How does a binder grip a surface that offers little to hold? The site here, on a transketolase-like pyrimidine-binding domain-containing protein from Actinomycetes, is rich in glycine, alanine and other nonpolar residues, with a few polar groups among them. A binder must cover this shallow relief closely while finding partners for any polar atoms it buries.

Target sequence: MLDHVWEHRSVLSGRDAYASALLALGRADPLLACLSAGTDLEAEFAAELPRQYVDLGLAEQNLIGVAAGMTVAARPVFASGLSPFAVGRAFEQIRTGVAGADLPVKIVGAYAGFSAGSEGPAHHALEDLGALRMLPHMTVVAPADAWEAAQATVALARTPGPAYLRLGGPATPSPYAERTPFVLGRARVLRAPGRVLFVATGPHPNLVAAEAAHELAARGVSAGHVNVHTVKPLDRDTLLAASARAEVVVTIEDHRAVGGLGSAVCEVLAEAGGPRVRRIGVPDVHVDLVGSERYLLGRAGITVRNAVAQALDVVG

Starting binder, 67 residues: MTKDEIIYSIQLETLKNLKALYEEIDAYPAGALAEEKEKALRKPRRAIEIVEGIIRILERRFREAAS

Predicted structure:
Amino acid sequence: MLDHVWEHRSVLSGRDAYASALLALGRADPLLACLSAGTDLEAEFAAELPRQYVDLGLAEQNLIGVAAGMTVAARPVFASGLSPFAVGRAFEQIRTGVAGADLPVKIVGAYAGFSAGSEGPAHHALEDLGALRMLPHMTVVAPADAWEAAQATVALARTPGPAYLRLGGPATPSPYAERTPFVLGRARVLRAPGRVLFVATGPHPNLVAAEAAHELAARGVSAGHVNVHTVKPLDRDTLLAASARAEVVVTIEDHRAVGGLGSAVCEVLAEAGGPRVRRIGVPDVHVDLVGSERYLLGRAGITVRNAVAQALDVVG
Amino acid sequence: MTKDEIIYSIQLETLKNLKALYEEIDAYPAGALAEEKEKALRKPRRAIEIVEGIIRILERRFREAAS
């Protein structure tokens, strides 16, 4: 399974990689349970391992309630749905019934950010990182590609306690040229630190960060790049080391600029006396647009041009 | 409260919500839509069975802890 995902890491979606990893885990562990809010995300799991699968259909509040109860007899319990609904509709059940009770429920949100943008504003998942990182015990992961999505699935299955796995839509290019171990809670330095540090989470923000760092280097401005696949717990040591000589840290996320990755980075750097932070994410306005993910990212300023501009405003 | 007591409270509320949904669907006069009604009842029915099983497990644990 993992060799196949590595070989196809730029053509498999994070959702496909998750589903493949979950099936492999379910084959190996009959106590693993998978619950779905009526998506076909785990269709092969459901067909092959029907005794470990429950399709709960509607009402994500009931999805989370049943998942919490199933931890009495099953471990871990993966509960999947569309990100805006799995998190937004069920937040109270997650807060009290999963996070507060420190239960091994792994919440999987598909089509996060703008990746279901053609479905309209109700399908945007722009608040999920902020909402869930506030909750006690919660591990929050946003993989950058299919390779990380598969490895995060395996890692979260082995981690005690609650988790959120944030998955996008279509496949995106992998940022990895070399196969290295995935370590939950450890950020990945993809480009050596410089006067600017880009810190990104998720697929498209990491592509923006990589290209922005390359463009700044071509202009004579040294710029590093850190991929934060684990938003909580945040890898403070890597962030502090990578930003130690930076004049600015620019965070990038396909999430509200408030509450998510940028806020988590500000918390660490402000307490340590680190460099100033410029946050790139969705501005504090209601997004009432329909369009492709690329179009919506562009309208939100999640772009190479803006990342370069934010950095040059400080260093230039 | 213990972890089992918290889960139990969640299951009682979940069961109440699932039964209310089931009863609303079950009360719908089916007529020509009998097949659609049965499909709509299948998932709530299975969820109720699961939750009731979990409640029974927890109630047994509470009785054993009290002895």
């Amino acid at each position: 399974m993992l060799d196949h995902v590595w070989e196809h890491r730029s053509v498999l979606s994070g959702r496909d990689a998750y589903a493949s990893a979950l099936l492999a885990l379910g084959r190996a562990d009959p106590l693993l349970a998978c619950l779905s809010a009526g998506t076909d995300l785990e269709a092969e799991f459901a067909a092959e391992l029907p005794r470990q699968y429950v399709d709960l259909g509607l009402a994500e509040q009931n999805l989370i309630g049943v998942a919490a109860g199933m931890t009495v007899a099953a471990r871990p319990v993966f509960a999947s749905g569309l990100s805006p609904f799995a998190v937004g509709r069920a937040f109270e059940q997650i807060r009290t019934g999963v996070a507060g009770a420190d239960l091994p429920v792994k919440i999987v949100g598909a089509y996060a950010g703008f990746s279901a943008g053609s479905e309209g504003p109700a399908h945007h998942a722009l608040e999920d990182l902020g909402a869930l990182r506030m909750l006690p015990h919660m591990t929050v992961v946003a993989p950058a590609d299919a390779w990380e999505a598969a490895q995060a699935t395996v890692a979260l299955a082995r981690t005690p306690g609650p988790a959120y796995l944030r998955l996008g839509g279509p496949a995106t290019p992998s940022p990895y040229a070399e196969r290295t171990p995935f370590v939950l809670g450890r950020a990945r330095v993809l480009r050596a630190p410089g006067r600017v540090l880009f810190v990104a989470t998720g697929p498209h923000p990491n592509l923006v960060a990589a290209e922005a760092a390359h463009e700044l280097a071509a202009r004579g401005v040294s710029a590093g790049h850190v991929n934060v696949h684990t938003v909580k717990p945040l890898d403070r040591d890597t962030l502090l080391a990578a930003s130690a000589r930076a004049e600015v840290v620019v965070t990038i996320e396909d999430h509200r600029a408030v509450g998510g990755l940028g806020s988590a980075v500000c918390e660490v750097l402000a307490e340590a006396g680190g460099p100033r932070v410029r946050r790139i994410g969705v501005p504090d306005v209601h997004v009432d647009l329909v369009g492709s993910e690329r179009y919506l990212l562009g309208r939100a300023g999640i772009t190479v041009r803006n990342a370069v501009a934010q950095a040059l405003d400080v260093v230039g | 409260m213990t972890k089992d007591e918290i889960i139990y409270s969640i299951q009682l509320e979940t069961l109440k919500n699932l039964k209310a949904l089931y009863e609303e669907i079950d009360a719908y006069p089916a007529g020509a839509l009998a097949e659609e009604k049965e499909k709509a009842l299948r998932k709530p029915r299975r969820a109720i069975e699961i939750v009731e099983g979990i409640i029974r497990i927890l109630e047994r644990r509470f009785r054993e802890a009290a002895s």

The binder lays two helices against the site. Every structure and outcome below is computed rather than measured, with effects on binding judged by how a structure prediction model rates the interface. Each step mutates the working design, meaning the best one so far, and is compared with it. Mutations always refer to binder residues.

## Step 1: Positions 17 and 44

Q: What follows from N17->S in helix 1 together with P44->L in helix 2?

A: Predicted affinity rises sharply, and both mutations enter the working design. N17 only grazed target N62, whereas the shorter serine hydrogen-bonds to it. Position 44 has no stable target contact before or after, though replacing proline may steady the helix. Binder I6 and I10 also pick up target A101 and G65, respectively, while binder I57 leaves target V72. The two mutations' contributions cannot be separated.

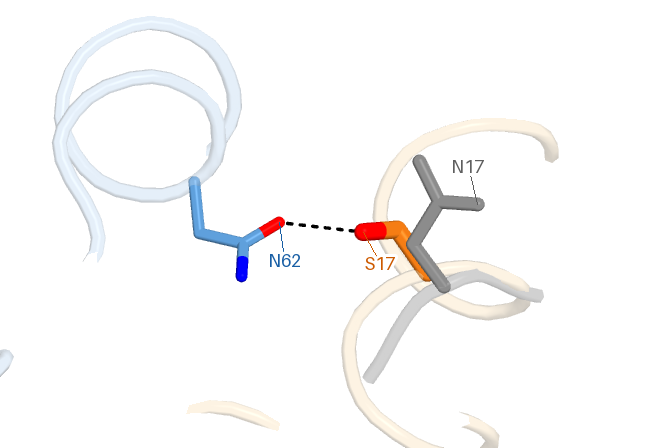
N17->S beside target N62, with the old side chain in gray, the new one in orange and target residues in blue. Here and below, any dashes link polar atoms that lie close in one sampled model; a bond that most other predictions lack is treated as absent in the text.

## Step 2: Positions 3 and 7

Q: How does the binder fare with K3->D and I7->R, early in helix 1?

A: It scores far below the working design, so neither is kept. K3 had hydrogen-bonded to the backbone of target D102 and rested on L103, while I7 covered target V72 and L103. The mutant cannot be placed reliably, so its contacts are unknown. Plausibly, aspartate is repelled by target D102, or arginine's charge suits the nonpolar patch poorly.

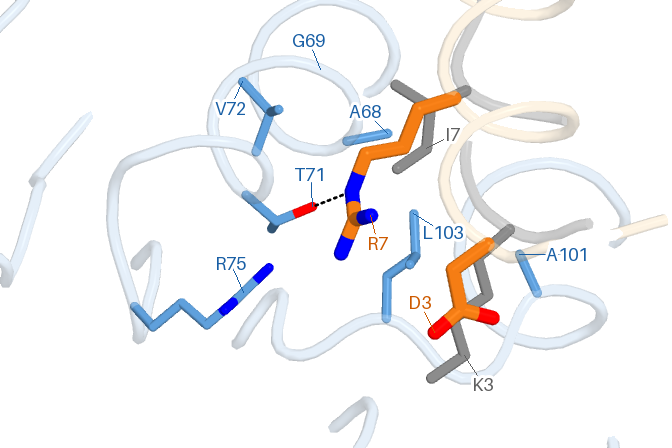
K3->D and I7->R, with target residues including V72, R75, A101 and L103.

## Step 3: Position 10

Q: What does I10->M do on its own in helix 1?

A: It is predicted to be helpful and is carried forward. Isoleucine lay against target G65, A68 and G97. Methionine keeps A68 and G97 but trades G65 for Q93, and binder K3 gains target A101. The longer, unbranched side chain probably follows this shallow surface more easily.

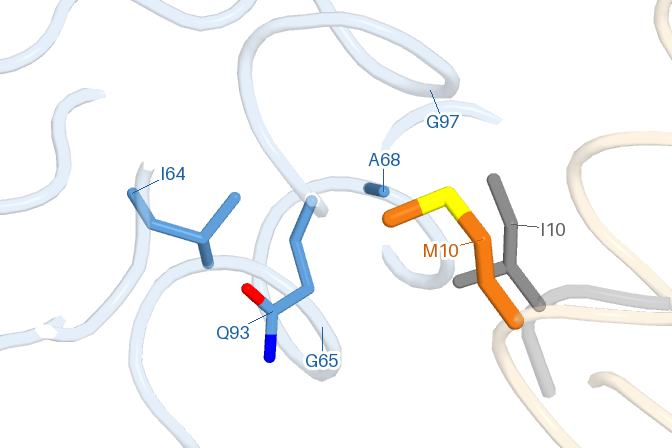
I10->M among target I64, G65, A68, Q93 and G97.

## Step 4: Positions 17 and 61

Q: Suppose S17->F in helix 1 is paired with R61->M in helix 2?

A: The pair is predicted to bind much worse and is dropped. Phenylalanine cannot make serine's hydrogen bond and only brushes target N62. Binder position 61 loses its faint touch on target V72. The missing hydrogen bond is a reasonable suspect, though neither mutation is tested alone.

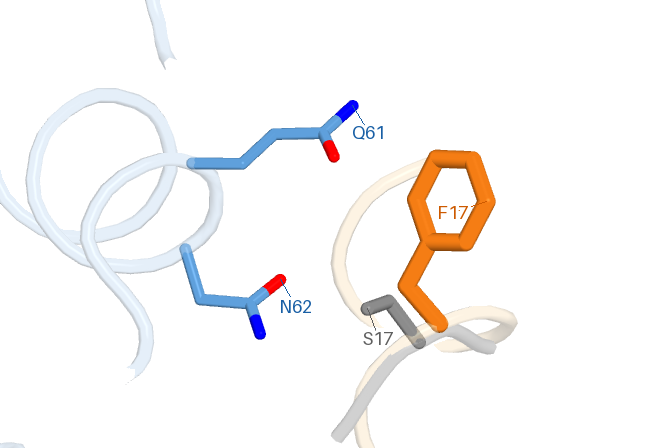
S17->F near target Q61 and N62.

## Step 5: Positions 33 and 35

Q: What about L33->S in the loop, with E35->G in helix 2?

A: This version outperforms the working design in silico and replaces it. Neither position holds a steady contact with the target, before or after, so contacts do not explain the gain. An effect on the turn between the helices is conceivable.

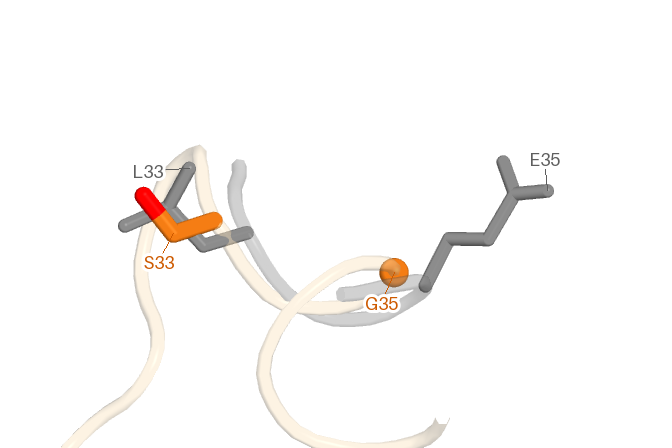
L33->S and E35->G, with no target residue close enough to be drawn.

## Step 6: Positions 3 and 11

Q: How do two helix 1 mutations, K3->Q and Q11->T, play out?

A: Predicted affinity falls steeply, and both are discarded. Like lysine, Q3 touches target L103, and it adds hydrogen bonds to target R75 and the A101 backbone. Binder T14 and V51 also gain target V66. However, Q11 had hydrogen-bonded to the backbone of target G65 and covered G69, and threonine merely skims G69. Glutamine's reach at position 11 may matter more than all the additions.

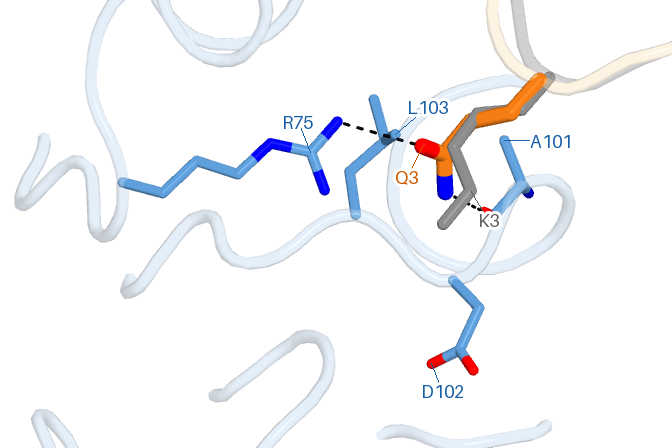
K3->Q with target R75, A101, D102 and L103.

## Step 7: Position 21

Q: What is the effect of L21->A, further along helix 1?

A: The mutation is predicted to be harmful, so leucine stays. L21 sat against target A59, and alanine makes no lasting contact. With nothing else mutated, the likely cost is this lost nonpolar packing.

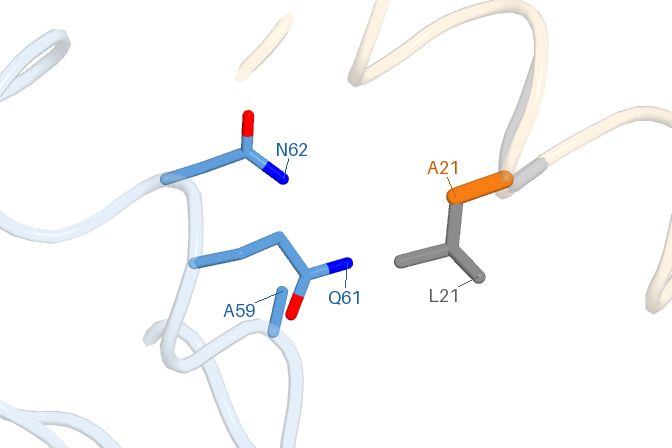
L21->A near target A59, Q61 and N62.

## Step 8: Positions 7 and 43

Q: Where do I7->T in helix 1 and K43->F in helix 2 leave the design?

A: It underperforms in silico, and the working design stands. Threonine only grazes target V72, L103 and their neighbors, where isoleucine packed. Phenylalanine lies against target D55 and G57 but cannot replace lysine's salt bridge to D55. Binder M10 also shifts from target A68 to G65. Either the thinner packing or the lost charge pair could be responsible.

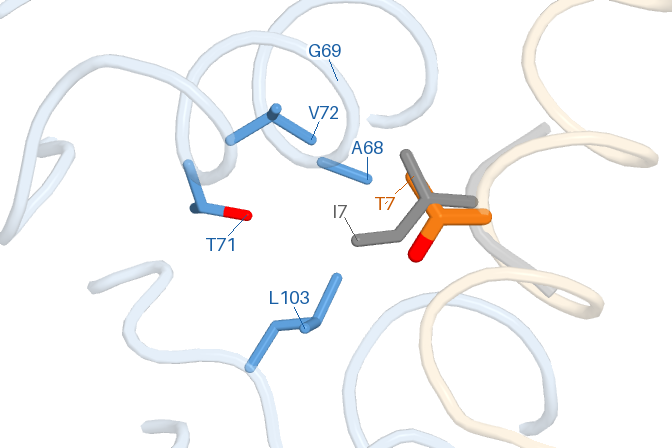
I7->T with target A68, G69, T71, V72 and L103.

## Step 9: Positions 14 and 44

Q: What happens with T14->S in helix 1 and L44->F in helix 2?

A: The result scores below the working design and is set aside. T14 packed against target G65, while serine, a methyl group smaller, only brushes N62, G65 and V66. Phenylalanine turns leucine's light touch on target A59 into real packing. Since glycine has no side chain to meet the binder halfway, threonine's methyl may be needed to close the gap.

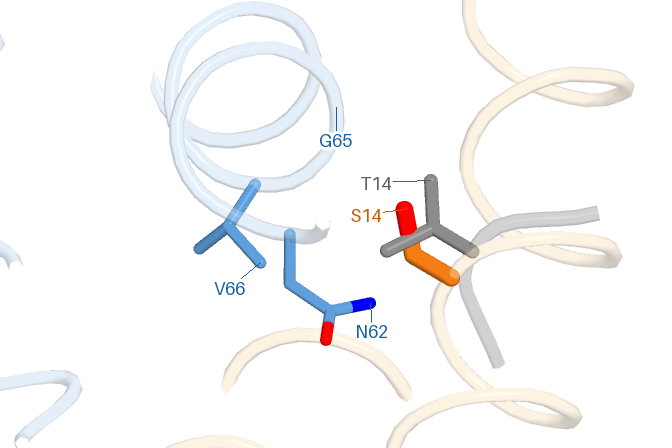
T14->S over target N62, G65 and V66.

## Step 10: Position 18

Q: How does the single mutation L18->N in helix 1 turn out?

A: It is predicted to bind far worse, and L18 is retained. Leucine packed against target N62; asparagine does too, and adds a hydrogen bond. Meanwhile binder L21 loses target A59, and binder I50 gains target M70. Burying an amide means stripping away its water, a cost the new bond probably fails to repay. A polar target residue does not always call for a polar neighbor.

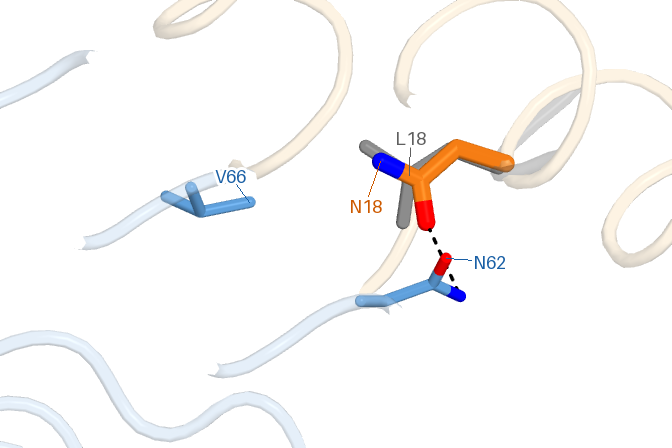
L18->N beside target N62 and V66.

## Step 11: Positions 50 and 54

Q: What comes of I50->W and I54->Q, a turn apart in helix 2?

A: Together they are predicted to be very harmful and go no further. Tryptophan keeps target V54 and adds M70, and binder R61 gains a hydrogen bond to the target V72 backbone. Glutamine keeps target G69 but loses isoleucine's packing on V72. A polar group on this nonpolar patch may be the trouble, as may tryptophan's bulk.

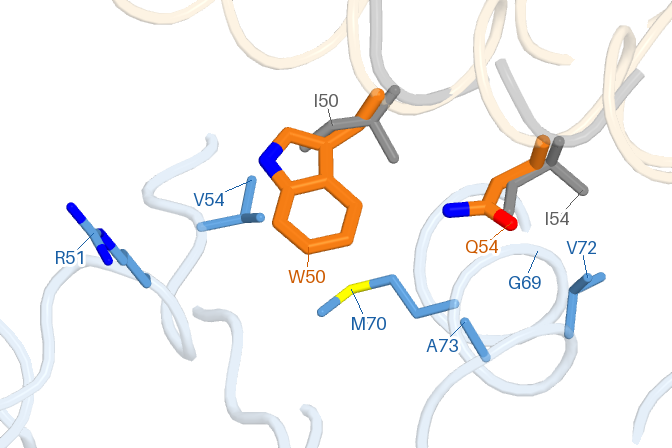
I50->W and I54->Q, with target residues including V54, G69, M70 and V72.

## Step 12: Positions 10 and 17

Q: What if M10->I and S17->N restore two starting residues in helix 1?

A: Predicted affinity falls, so M10 and S17 remain. Isoleucine touches target G65 in place of Q93, and asparagine gives up the hydrogen bond to target N62. This agrees with steps 1 and 3, but it does not isolate serine's share, because methionine is removed too.

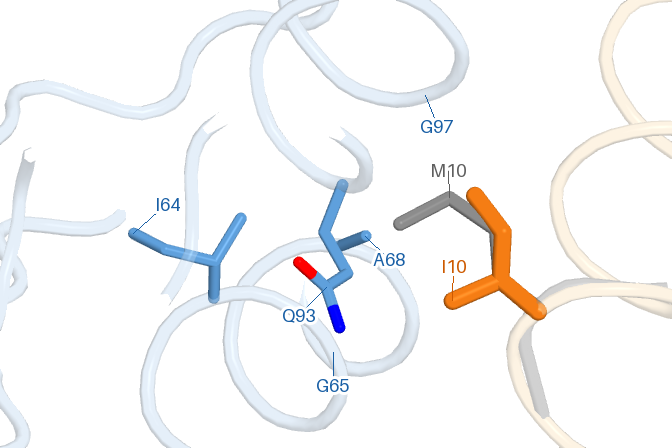
M10->I among target I64, G65, A68, Q93 and G97.

## Step 13: Positions 17 and 58

Q: How does S17->E in helix 1 combine with L58->F in helix 2?

A: The combination badly underperforms in silico and is not adopted. Glutamate still hydrogen-bonds to target N62, and binder F58 still rests on target V72. Elsewhere, binder I54 gains target M70, but binder I6, I7 and T14 lose target A101, V72 and G65, respectively. Either larger side chain might be nudging helix 1 out of place. Keeping a hydrogen bond at position 17 is no guarantee.

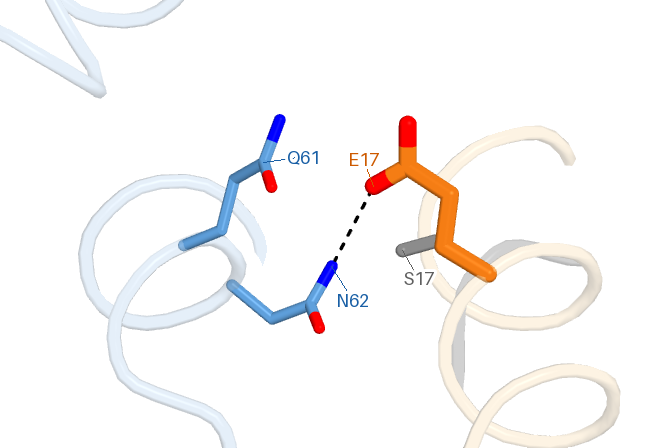
S17->E near target Q61 and N62.

## Step 14: Positions 10 and 21

Q: What results from M10->A and L21->F, one smaller and one larger side chain in helix 1?

A: The mutant is predicted to bind worse, leaving the working design unchanged. Alanine loses methionine's contacts with target A68, Q93 and G97. Phenylalanine keeps target A59 and adds target L58, while binder K3 swaps packing on target A101 for a bond to the D102 backbone. The gap at position 10 is the likelier cause, though F21 is untested alone.

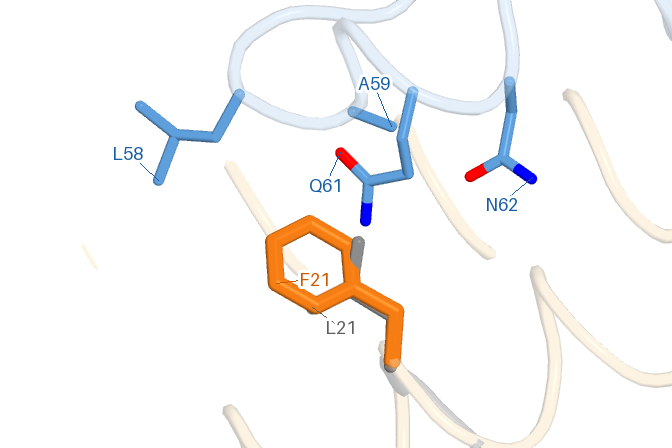
L21->F with target L58, A59, Q61 and N62.

## Step 15: Positions 7 and 50

Q: What do I7->V in helix 1 and I50->L in helix 2 change?

A: The pair is predicted to be harmless but no better, so both isoleucines stay. Valine holds target L103 and lets go of V72. Leucine holds target V54 and adds M70. Both positions may tolerate similar aliphatic residues, or a loss and a gain may cancel.

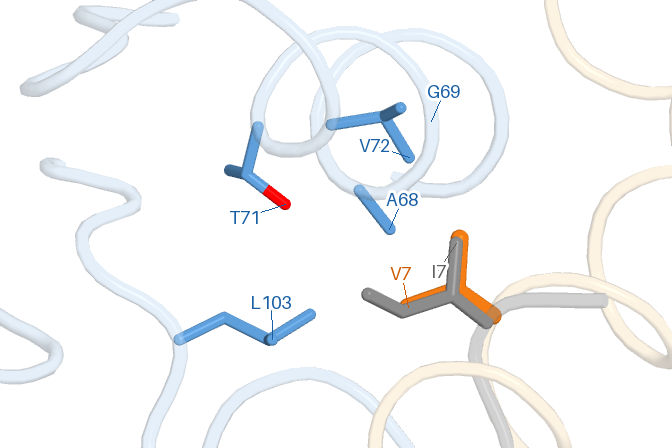
I7->V with target A68, G69, T71, V72 and L103.

## Step 16: Positions 32 and 40

Q: How is the design affected by A32->L in the loop and A40->E in helix 2?

A: It scores above the working design, and both mutations are kept. Neither alanine had a stable target contact. Now L32 and E40 both pack against target L58, and E40 hydrogen-bonds to that residue's backbone, presumably accepting from its NH. Extending the interface onto this target loop probably explains the gain, with the credit undivided.

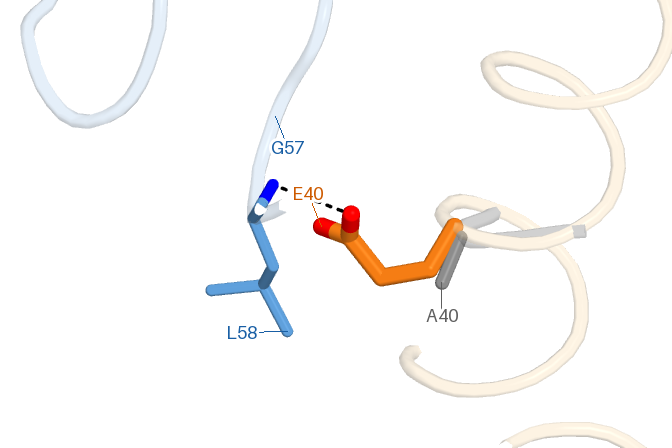
A40->E beside target G57 and L58.

## Step 17: Positions 3 and 32

Q: What follows when K3->L in helix 1 accompanies L32->K in the loop?

A: Predicted affinity falls, and neither is carried forward. Leucine at position 3 touches target A101 and L103 as lysine did, although binder I6 loses A101. Lysine at position 32 no longer contacts target L58. This fits a useful nonpolar role for L32, but the change at position 3 may also contribute.

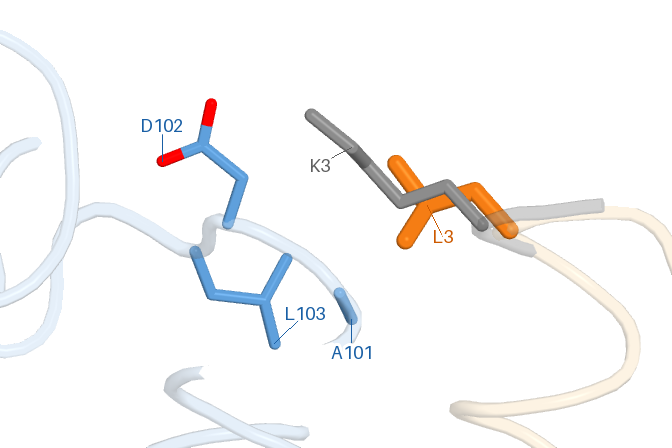
K3->L with target A101, D102 and L103.

## What this target wants

The best design overall comes from step 16 and carries I10->M, N17->S, A32->L, L33->S, E35->G, A40->E and P44->L. It is predicted to bind far better than the starting binder, with a confidently modelled interface.

Final binder: MTKDEIIYSMQLETLKSLKALYEEIDAYPAGLSAGEKEKELRKLRRAIEIVEGIIRILERRFREAAS

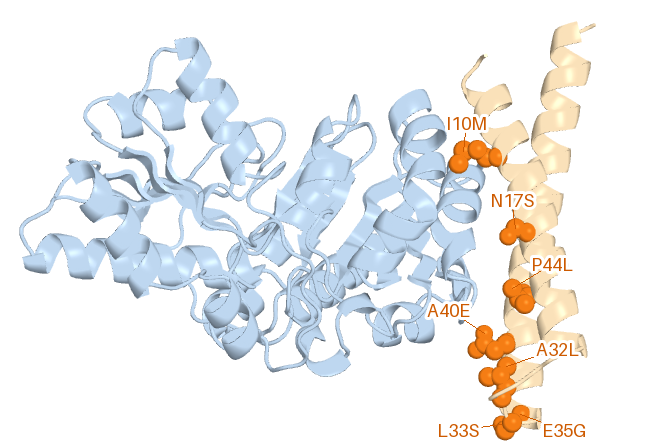
The whole final complex, with the target in pale blue, the binder in pale orange and side chains that differ from the start as orange spheres.

The predictions favor close nonpolar coverage along helix 1. Single mutations give the clearest evidence: methionine at binder position 10 for target A68, Q93 and G97, leucine at 18 against target N62, and leucine at 21 against target A59. Paired mutations also point to aliphatic residues at binder positions 7, 50 and 54 for target L103, V54 and V72, threonine at 14 over target G65, and leucine at 32 for target L58.

The favored polar residues, all judged in pairs, each have a definite partner. Binder Q11 reaches the target G65 backbone, the small S17 meets target N62, E40 bonds to the target L58 backbone, and K43 pairs with target D55.

The predictions disfavor shrinking side chains until they lose the surface, putting polar or charged groups where nonpolar ones pack, and, more tentatively, placing large residues at binder position 17. They favor a new hydrogen bond only when the packing around it survives.